The starting design is a nanobody modelled against a phytocyanin domain-containing protein from Apioideae, where it sits across a short helical stretch and the neighbouring loops.

Target sequence: MGQKVAITVPDTAPKQLATPAPVSSSGKDMSDDAVTTHIVGDEFGWSPSSGGASDYKAWASNRIFLVGDVLVFKFVNKLQDVALVPKSAYENCDTKKSAIAVYKTSPATVILNSAGYHYFTTTNPLMCDFGQQLVVNVRGR

Starting nanobody: QVQLVETGGGLVQPGGSLRLSCTASGFTISTYFMTWYRQAPGKQRELVAVIEPSGDRTNYTDSVRGRFTISRDNTKNMVYLQMNSLKPEDTAVYYCNVVGTESWGQGTQVTVSS

The two are predicted to dock like this:
Amino acid sequence: MGQKVAITVPDTAPKQLATPAPVSSSGKDMSDDAVTTHIVGDEFGWSPSSGGASDYKAWASNRIFLVGDVLVFKFVNKLQDVALVPKSAYENCDTKKSAIAVYKTSPATVILNSAGYHYFTTTNPLMCDFGQQLVVNVRGR
Amino acid sequence: QVQLVETGGGLVQPGGSLRLSCTASGFTISTYFMTWYRQAPGKQRELVAVIEPSGDRTNYTDSVRGRFTISRDNTKNMVYLQMNSLKPEDTAVYYCNVVGTESWGQGTQVTVSS
């Protein structure tokens, strides 16, 4: 982890999010064999941020998520978690009773098994309110 | 090395007030979310309050909302918890913590009893 990221925990300042893959005109179908592993938040990891949910929205906007891809959430064990939740729980930070799945061990490895929107937050509503939230739109292969 | 030292605890009667302080060393708190946790005997440690790096936004667990105030002074590398209208159920060891770390100090004991 870079010194700036470790000390300041900024949402965007010294780091660029990964650029989209170049558009290829080769015609080869690489998607059948390629599974992409996405490190959520890159070096920043899975944490509340001053930019709120928009920081993870920006991270996600630079990426294409396909069925079979993997999200990896890195956080402090025993203090934080990842919760897969319905859209309504995501929007209202009502995560305690509505979680579909909870991942309490970091790194949390989540396989994107279906197309459509997937909503992630934390079971801690105080942190959800500070934007520990991610939505991804998963495309079919 | 990250170190956190909590002070300001004590024995107080119900309805009383205490102000806890957390002094951070080995790093600068100014870019981190800071928290207070508490742990009563026989209970799990619970998150009490959180404050963003700038100090502009805070949040609290329901049992303390309206009675406790978290604040920070980034120039002194300190975090505070003002506790008013204290109740016996607030009796616990209080810890500050940096979001994203497992660094804990010894905590400071708060005891509320008549």

Numbering runs sequentially along each chain, not by an antibody scheme. The binder's Leu47, Val50, Arg57 and Asn59 gather around the target's helical Leu126, Met127, Asp129 and Phe130. The binder's Phe33 and Val99 meet the target's Pro48 loop, while its Glu102 and Trp104 reach the target's Val76 and Leu79. All structures are computed, and the effect of each swap is inferred from prediction rather than measured. Each variant is compared with the best design so far, the parent sequence.

The first variant swaps Phe33 to Leu, Asn59 to Lys and Val99 to Ile. Phe33 in CDR1 covers the target's Pro48, Ser49 and Phe130, Asn59 in CDR2 hydrogen-bonds to target Asp129 beside Leu126 and Phe130, and Val99 in CDR3 touches target Pro48. The variant is expected to be a much weaker binder. No reliable binding mode emerges, and the three effects cannot be separated.

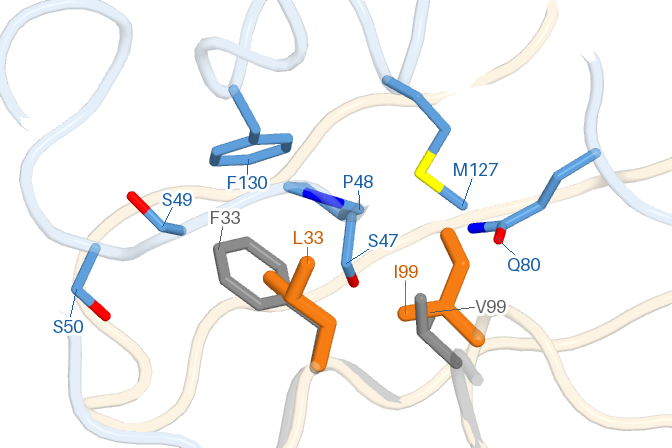
Phe33 to Leu and Val99 to Ile near target Pro48, Ser49 and Phe130, with the variant laid onto the earlier pose, old side chains gray, new ones orange and target residues blue. The close-ups each come from a single predicted structure, whose polar contacts are dashed; the text goes by what most predictions agree on, which may be fewer bonds.

Next comes Tyr32 to His, at a CDR1 position resting against the target's Val9. Predicted affinity increases, and this becomes the parent sequence. The smaller, more polar ring makes no lasting contact with the target, so the contacts do not explain the gain.

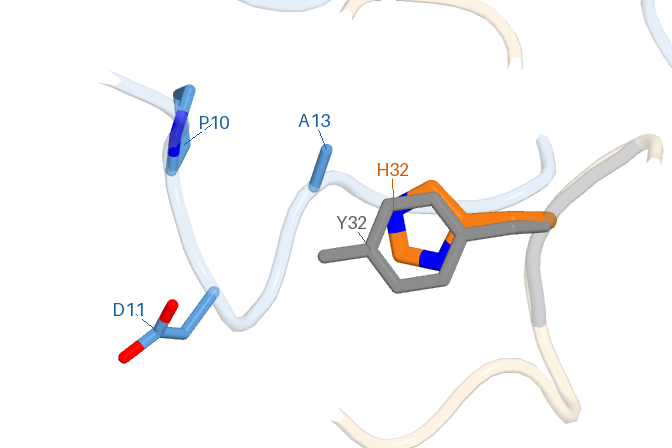
Tyr32 to His near target Pro10, Asp11 and Ala13, with the old binder laid onto the new pose.

Thr31 to Asn is paired with Thr101 to Ser. Thr31 in CDR1 has no consistent partner, and Thr101 in CDR3 only grazes the target's Val76 and Leu79. The predicted effect is negative. Asn31 finds no partner either, and Ser101 brushes target Val5 and Leu79. The binder shifts and its Val50 leaves target Met127, which may account for the loss.

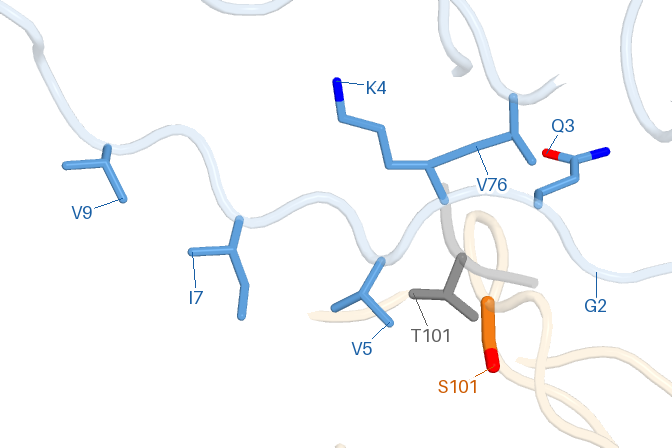
Thr101 to Ser, with target residues including Val5, Ile7 and Val76.

Another variant combines Phe27 to His, Asn59 to Ile and Ser103 to Trp. Phe27 in CDR1 makes no regular contact, Asn59 bonds to the target's Asp129, and Ser103 in CDR3 skims target Ile7. It ranks far worse, with no dependable placement on the target. Isoleucine's side chain cannot hydrogen-bond, one possible cause among three changes.

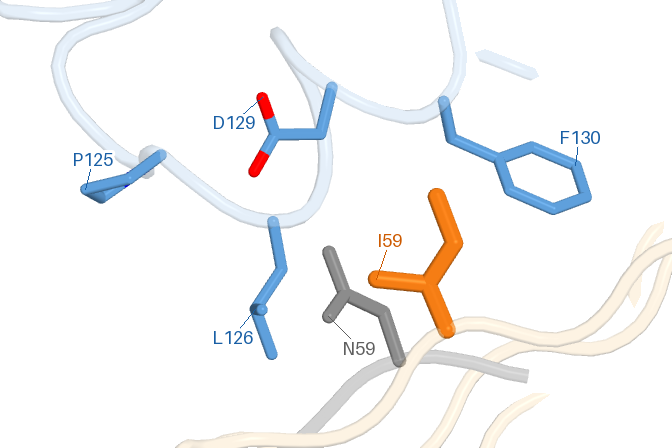
Asn59 to Ile beside target Leu126, Asp129 and Phe130.

His32 goes back to Tyr, together with Phe33 to Ile and Glu52 to Asn. His32 has no steady partner, Phe33 lies on the target's Pro48, Ser49, Ser50 and Phe130, and Glu52 in CDR2 grazes target Ser50 and Phe130. The combination is predicted to strengthen binding and is carried forward.

Ile33 keeps all four partners, while Asn52 only brushes target Phe130. The binder repositions, and its Val50 loses target Met127, but CDR1 gains a foothold. Tyr32 packs against target Pro14 and Gln16 and hydrogen-bonds to the Pro14 backbone, Phe27 meets target Ala13 and Pro14, and the Thr31 backbone bonds to target Gln16. This foothold plausibly explains the gain, though no single swap can claim it.

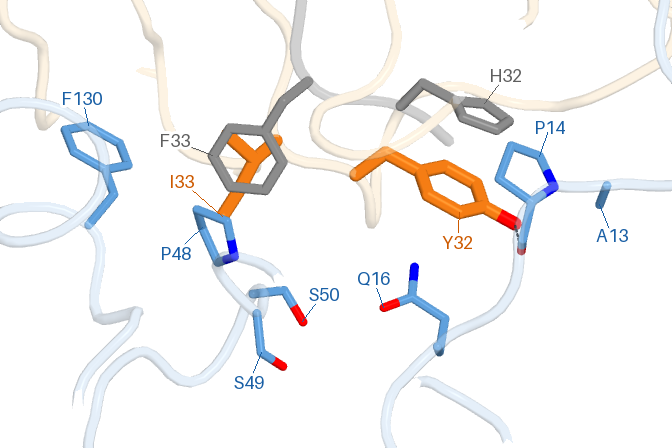
Phe33 to Ile and His32 to Tyr, with target Pro14, Gln16, Pro48 and Phe130.

Thr101 to Asn alters a residue that now lightly touches the target's Pro14 and Leu79. Predicted affinity decreases. Asparagine makes the same faint contacts, leaving the cause unclear.

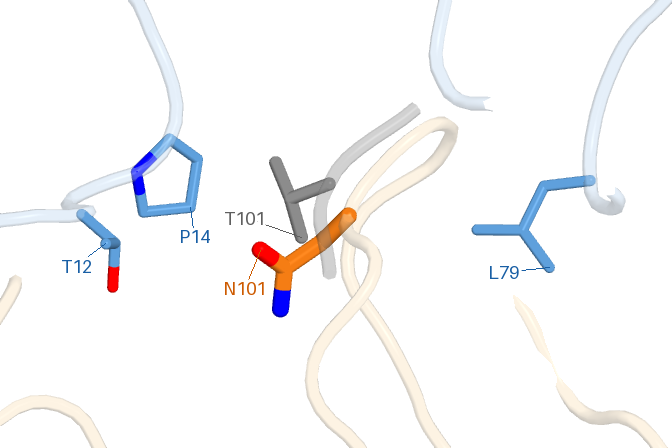
Thr101 to Asn near target Thr12, Pro14 and Leu79.

Phe27 to Val replaces the ring lying against the target's Ala13 and Pro14. This variant is expected to be a weaker binder. Valine makes no stable contact, the binder moves, and both the Thr31 bond to target Gln16 and the Tyr32 contacts with target Pro14 disappear. The large ring probably helps seat the whole of CDR1.

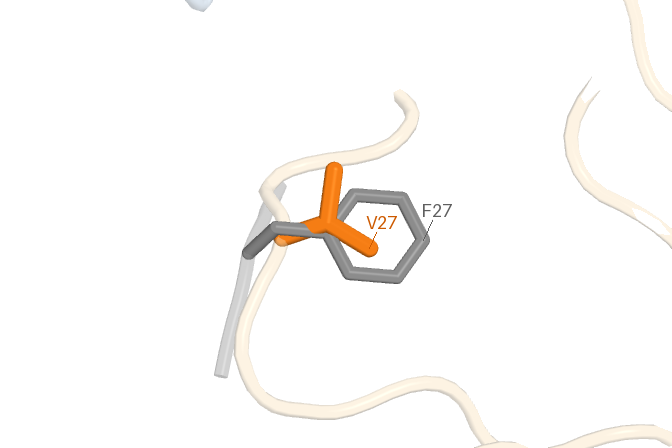
Phe27 to Val, with the old binder laid onto the new pose and no target residue close enough to draw.

Ile33 returns to Phe alongside Glu102 to Asp. Ile33 spans the target's Pro48, Ser49, Ser50 and Phe130, and Glu102 in CDR3 leans on target Val76. The predicted effect is strongly negative. Asp102 keeps Val76, but Phe33 misses Ser50. Although the binder's Tyr37 gains target Leu79, CDR1 loses its contacts with target Ala13 and Gln16. The bulkier ring may disturb that loop's seating, but the swaps are not tested apart.

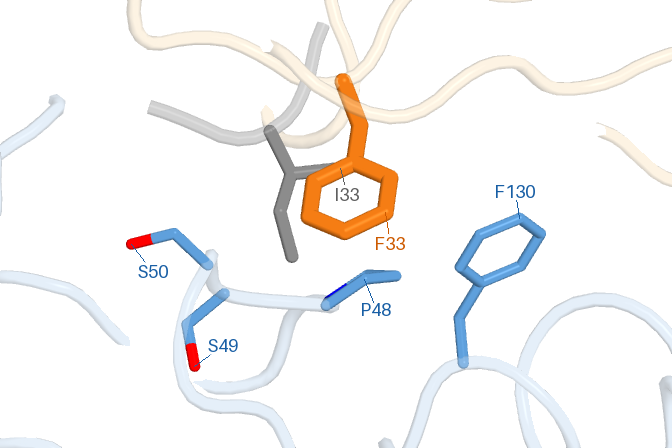
Ile33 to Phe among target Pro48, Ser49, Ser50 and Phe130.

Glu102 to Asp appears again, now with Gly100 to Ser. Glu102 contacts the target's Val76, while Gly100 in CDR3 grazes target Ser47, Val76 and Gln80. Predicted affinity is about unchanged, and the parent sequence stays. Asp102 retains Val76, and in a shifted pose Ser100 hydrogen-bonds to target Ser47 and Gln80. Those bonds may merely replace bonds to water. Aspartate seems tolerated, which points to Phe33 as the likelier problem in the previous variant.

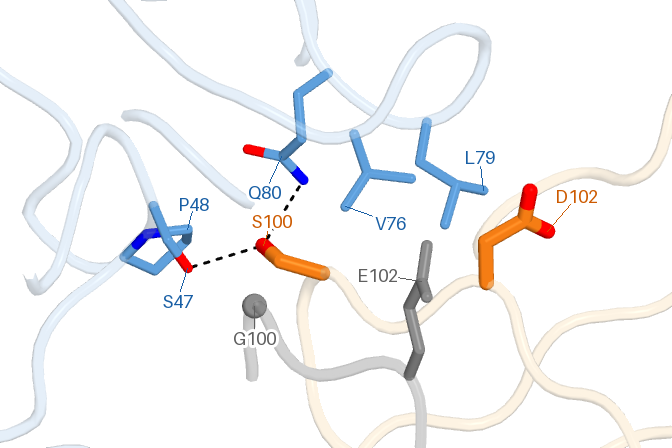
Gly100 to Ser and Glu102 to Asp near target Ser47, Val76 and Gln80.

Tyr32 to Gly removes the side chain that touches the target's Pro14 and Gln16 and bonds to the Pro14 backbone. The swap is predicted to weaken binding. Glycine makes no steady contact and the binder shifts, gaining Tyr37 against target Leu79 but losing Thr31 from target Gln16 and Ile33 from target Ser50. Tyrosine appears to brace CDR1 in this arrangement, although it was dispensable in the starting pose.

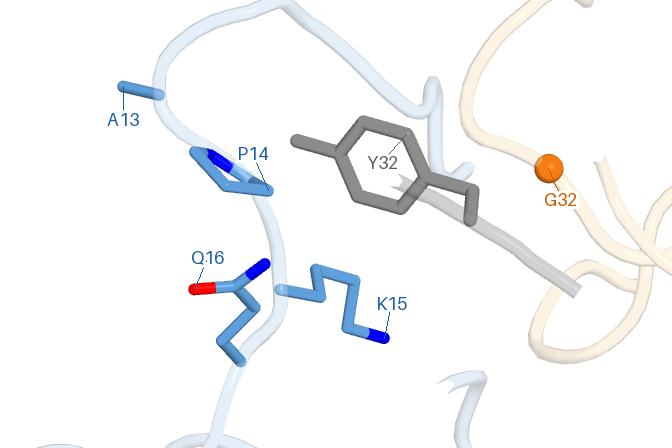
Tyr32 to Gly beside target Pro14, Lys15 and Gln16.

Val99 to Met lengthens a CDR3 side chain resting on the target's Pro48. The variant ranks worse. Methionine reaches target Met127 and Phe130 as well, but the binder's Ile33 loses target Pro48 and its Pro53 loses target Ser50. The longer chain probably crowds its neighbours, so the added reach comes at a cost.

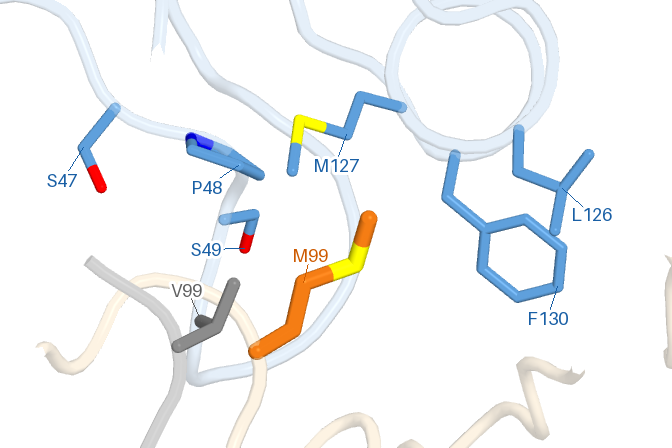
Val99 to Met among target Pro48, Met127 and Phe130.

Asn52 to Phe comes with Ser103 to Ile, at positions that only skim the target's Phe130 and Pro10, respectively. Predicted affinity decreases sharply, and no trustworthy pose remains. Both swaps put larger hydrophobic groups where small polar ones stood, and either could obstruct the fit.

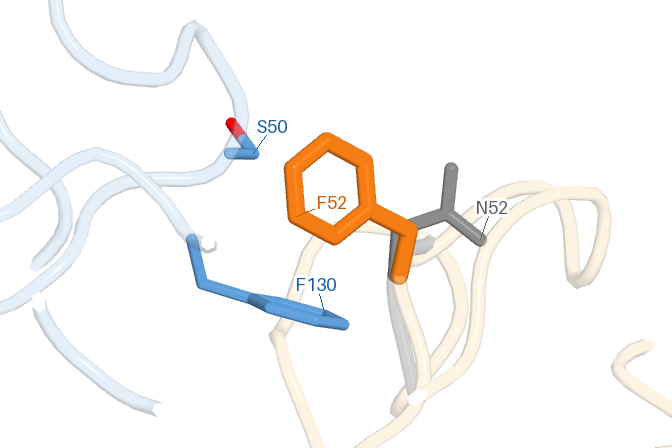
Asn52 to Phe near target Ser50 and Phe130.

Val50 to Ile is combined with Glu102 to Asp. Val50 in CDR2 sits against the target's Leu126 and Phe130, and Glu102 against target Val76. This is expected to be a stronger binder and becomes the parent sequence. Both new residues keep the same partners. Isoleucine's extra carbon may fill the hydrophobic patch more snugly, a likelier explanation given that Asp102 accompanied no gain earlier, though neither swap is isolated.

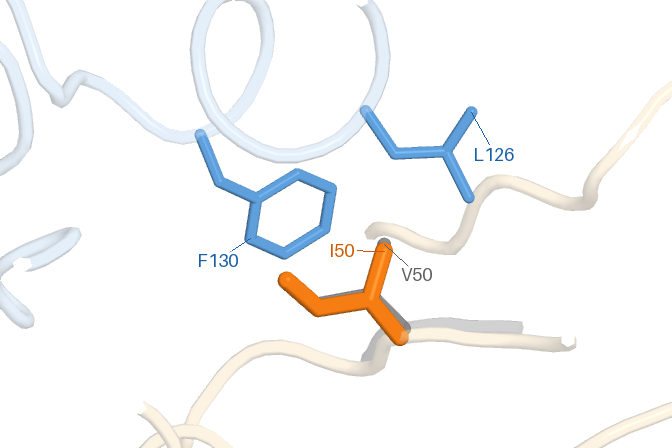
Val50 to Ile against target Leu126 and Phe130.

The next variant carries Tyr32 to Phe, Asn59 to Phe and Asp102 to Tyr. Tyr32 bonds to the target's Pro14 backbone, Asn59 bonds to target Asp129 while touching Leu126, and Asp102 contacts target Val76. It ranks far worse, and its position on the target is uncertain. Neither phenylalanine can supply the former side-chain hydrogen bond, which may contribute.

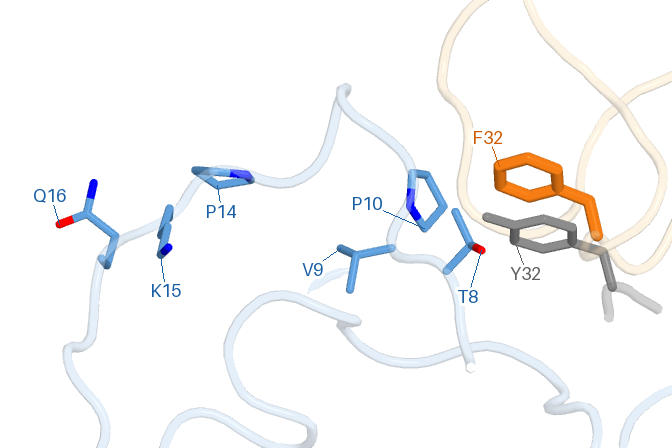
Tyr32 to Phe near target Pro14, Lys15 and Gln16.

Asn59 to Tyr, Val98 to Tyr and Thr101 to Trp introduce three aromatic rings. Asn59 holds the target's Asp129 and Leu126, Val98 in CDR3 lies on target Pro14, and Thr101 brushes target Pro14 and Val76. The predicted effect is large and negative. The model finds no convincing complex, perhaps because the added bulk cannot be accommodated.

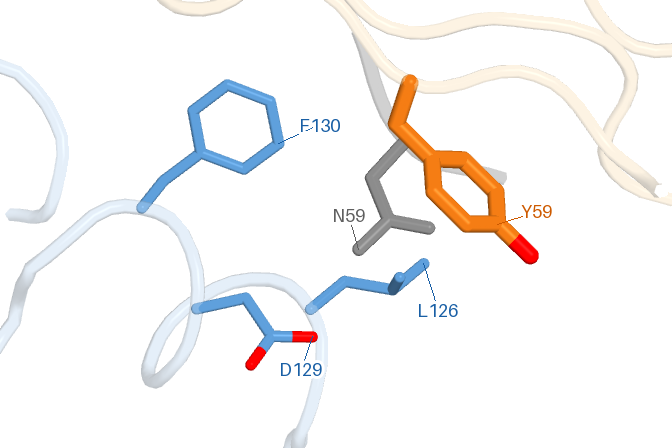
Asn59 to Tyr beside target Leu126, Asp129 and Phe130.

Ile33 to Lys is tried with Asn59 to Thr. Ile33 nestles between the target's Pro48 loop and Phe130, and Asn59 bonds to target Asp129. The pair is predicted to weaken binding greatly, leaving no well-defined pose. Burying a charge between proline and phenylalanine is probably costly, and threonine may be too short to reach the aspartate.

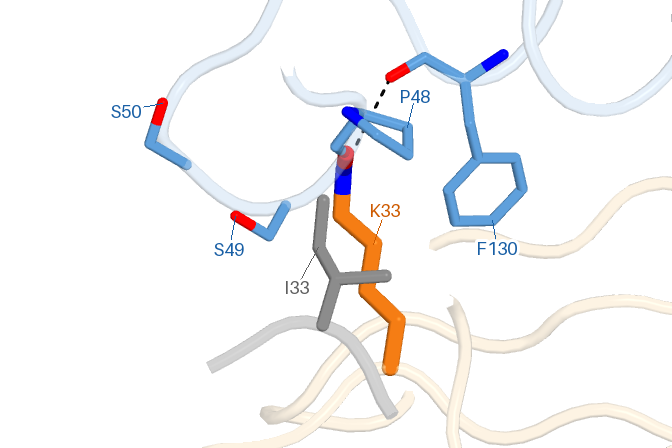
Ile33 to Lys among target Pro48, Ser49, Ser50 and Phe130.

Arg57 to Leu joins Asn59 to Thr and Val99 to Ile. Arg57 in CDR2 lies on the target's Phe130 and grips target Asp129 through a salt bridge and a hydrogen bond to its backbone. Asn59 also bonds to Asp129, and Val99 touches target Pro48 and Met127. Predicted affinity decreases steeply. Leu57, Thr59 and Ile99 still touch target Phe130, Leu126 and Pro48, respectively, but the Met127 contact at position 99 and all these bonds to Asp129 vanish. Stripping the aspartate of its partners is a likely cause.

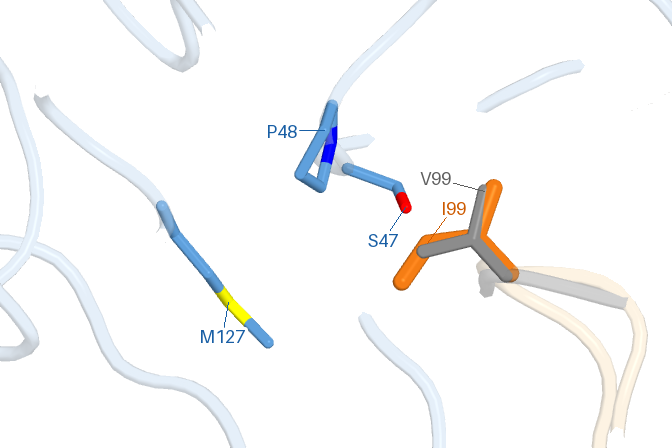
Val99 to Ile near target Ser47, Pro48 and Met127, with the old binder laid onto the new pose.

The best design overall differs from the start by Phe33 to Ile, Val50 to Ile, Glu52 to Asn and Glu102 to Asp. It ranks far better than the starting nanobody, and its interface is predicted with confidence.

Final nanobody: QVQLVETGGGLVQPGGSLRLSCTASGFTISTYIMTWYRQAPGKQRELVAIINPSGDRTNYTDSVRGRFTISRDNTKNMVYLQMNSLKPEDTAVYYCNVVGTDSWGQGTQVTVSS

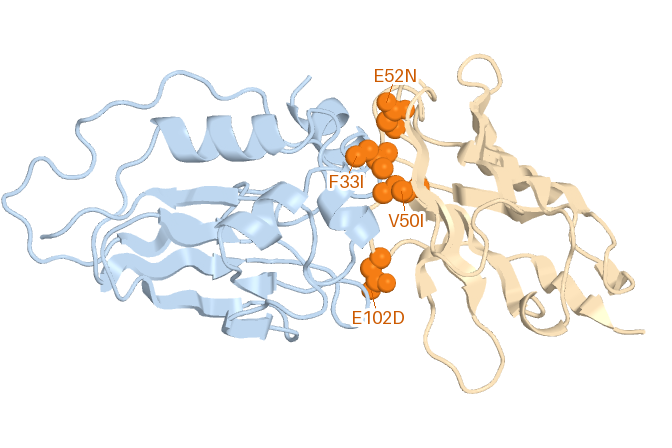
The whole final complex, with the target pale blue, the binder pale orange and side chains that differ from the start as orange spheres.

Against this target, the predictions favor medium-sized aliphatic side chains over the patch formed by its Pro48, Leu126, Met127 and Phe130: Ile33, Leu47, Ile50 and Val99 on the binder. They also favor polar partners for target Asp129, supplied by Arg57 and Asn59. Every variant replacing Asn59 ranks far worse, although each carries other swaps too. At the target's Pro14 and Gln16, the preferred arrangement uses the rings of binder Phe27 and Tyr32, with hydrogen bonds from Tyr32 and Thr31 and support from Val98. Binder Tyr37 and Trp104 cover target Leu79, and Asp102 rests on target Val76.

The predictions argue against shrinking binder positions 27 or 32 in this arrangement, lengthening Val99 or replacing Thr101. More tentatively, they disfavor a ring or charge at 33 and added bulk at 52 or 103. Extra contacts alone bring no assured predicted gain, especially when they displace existing ones.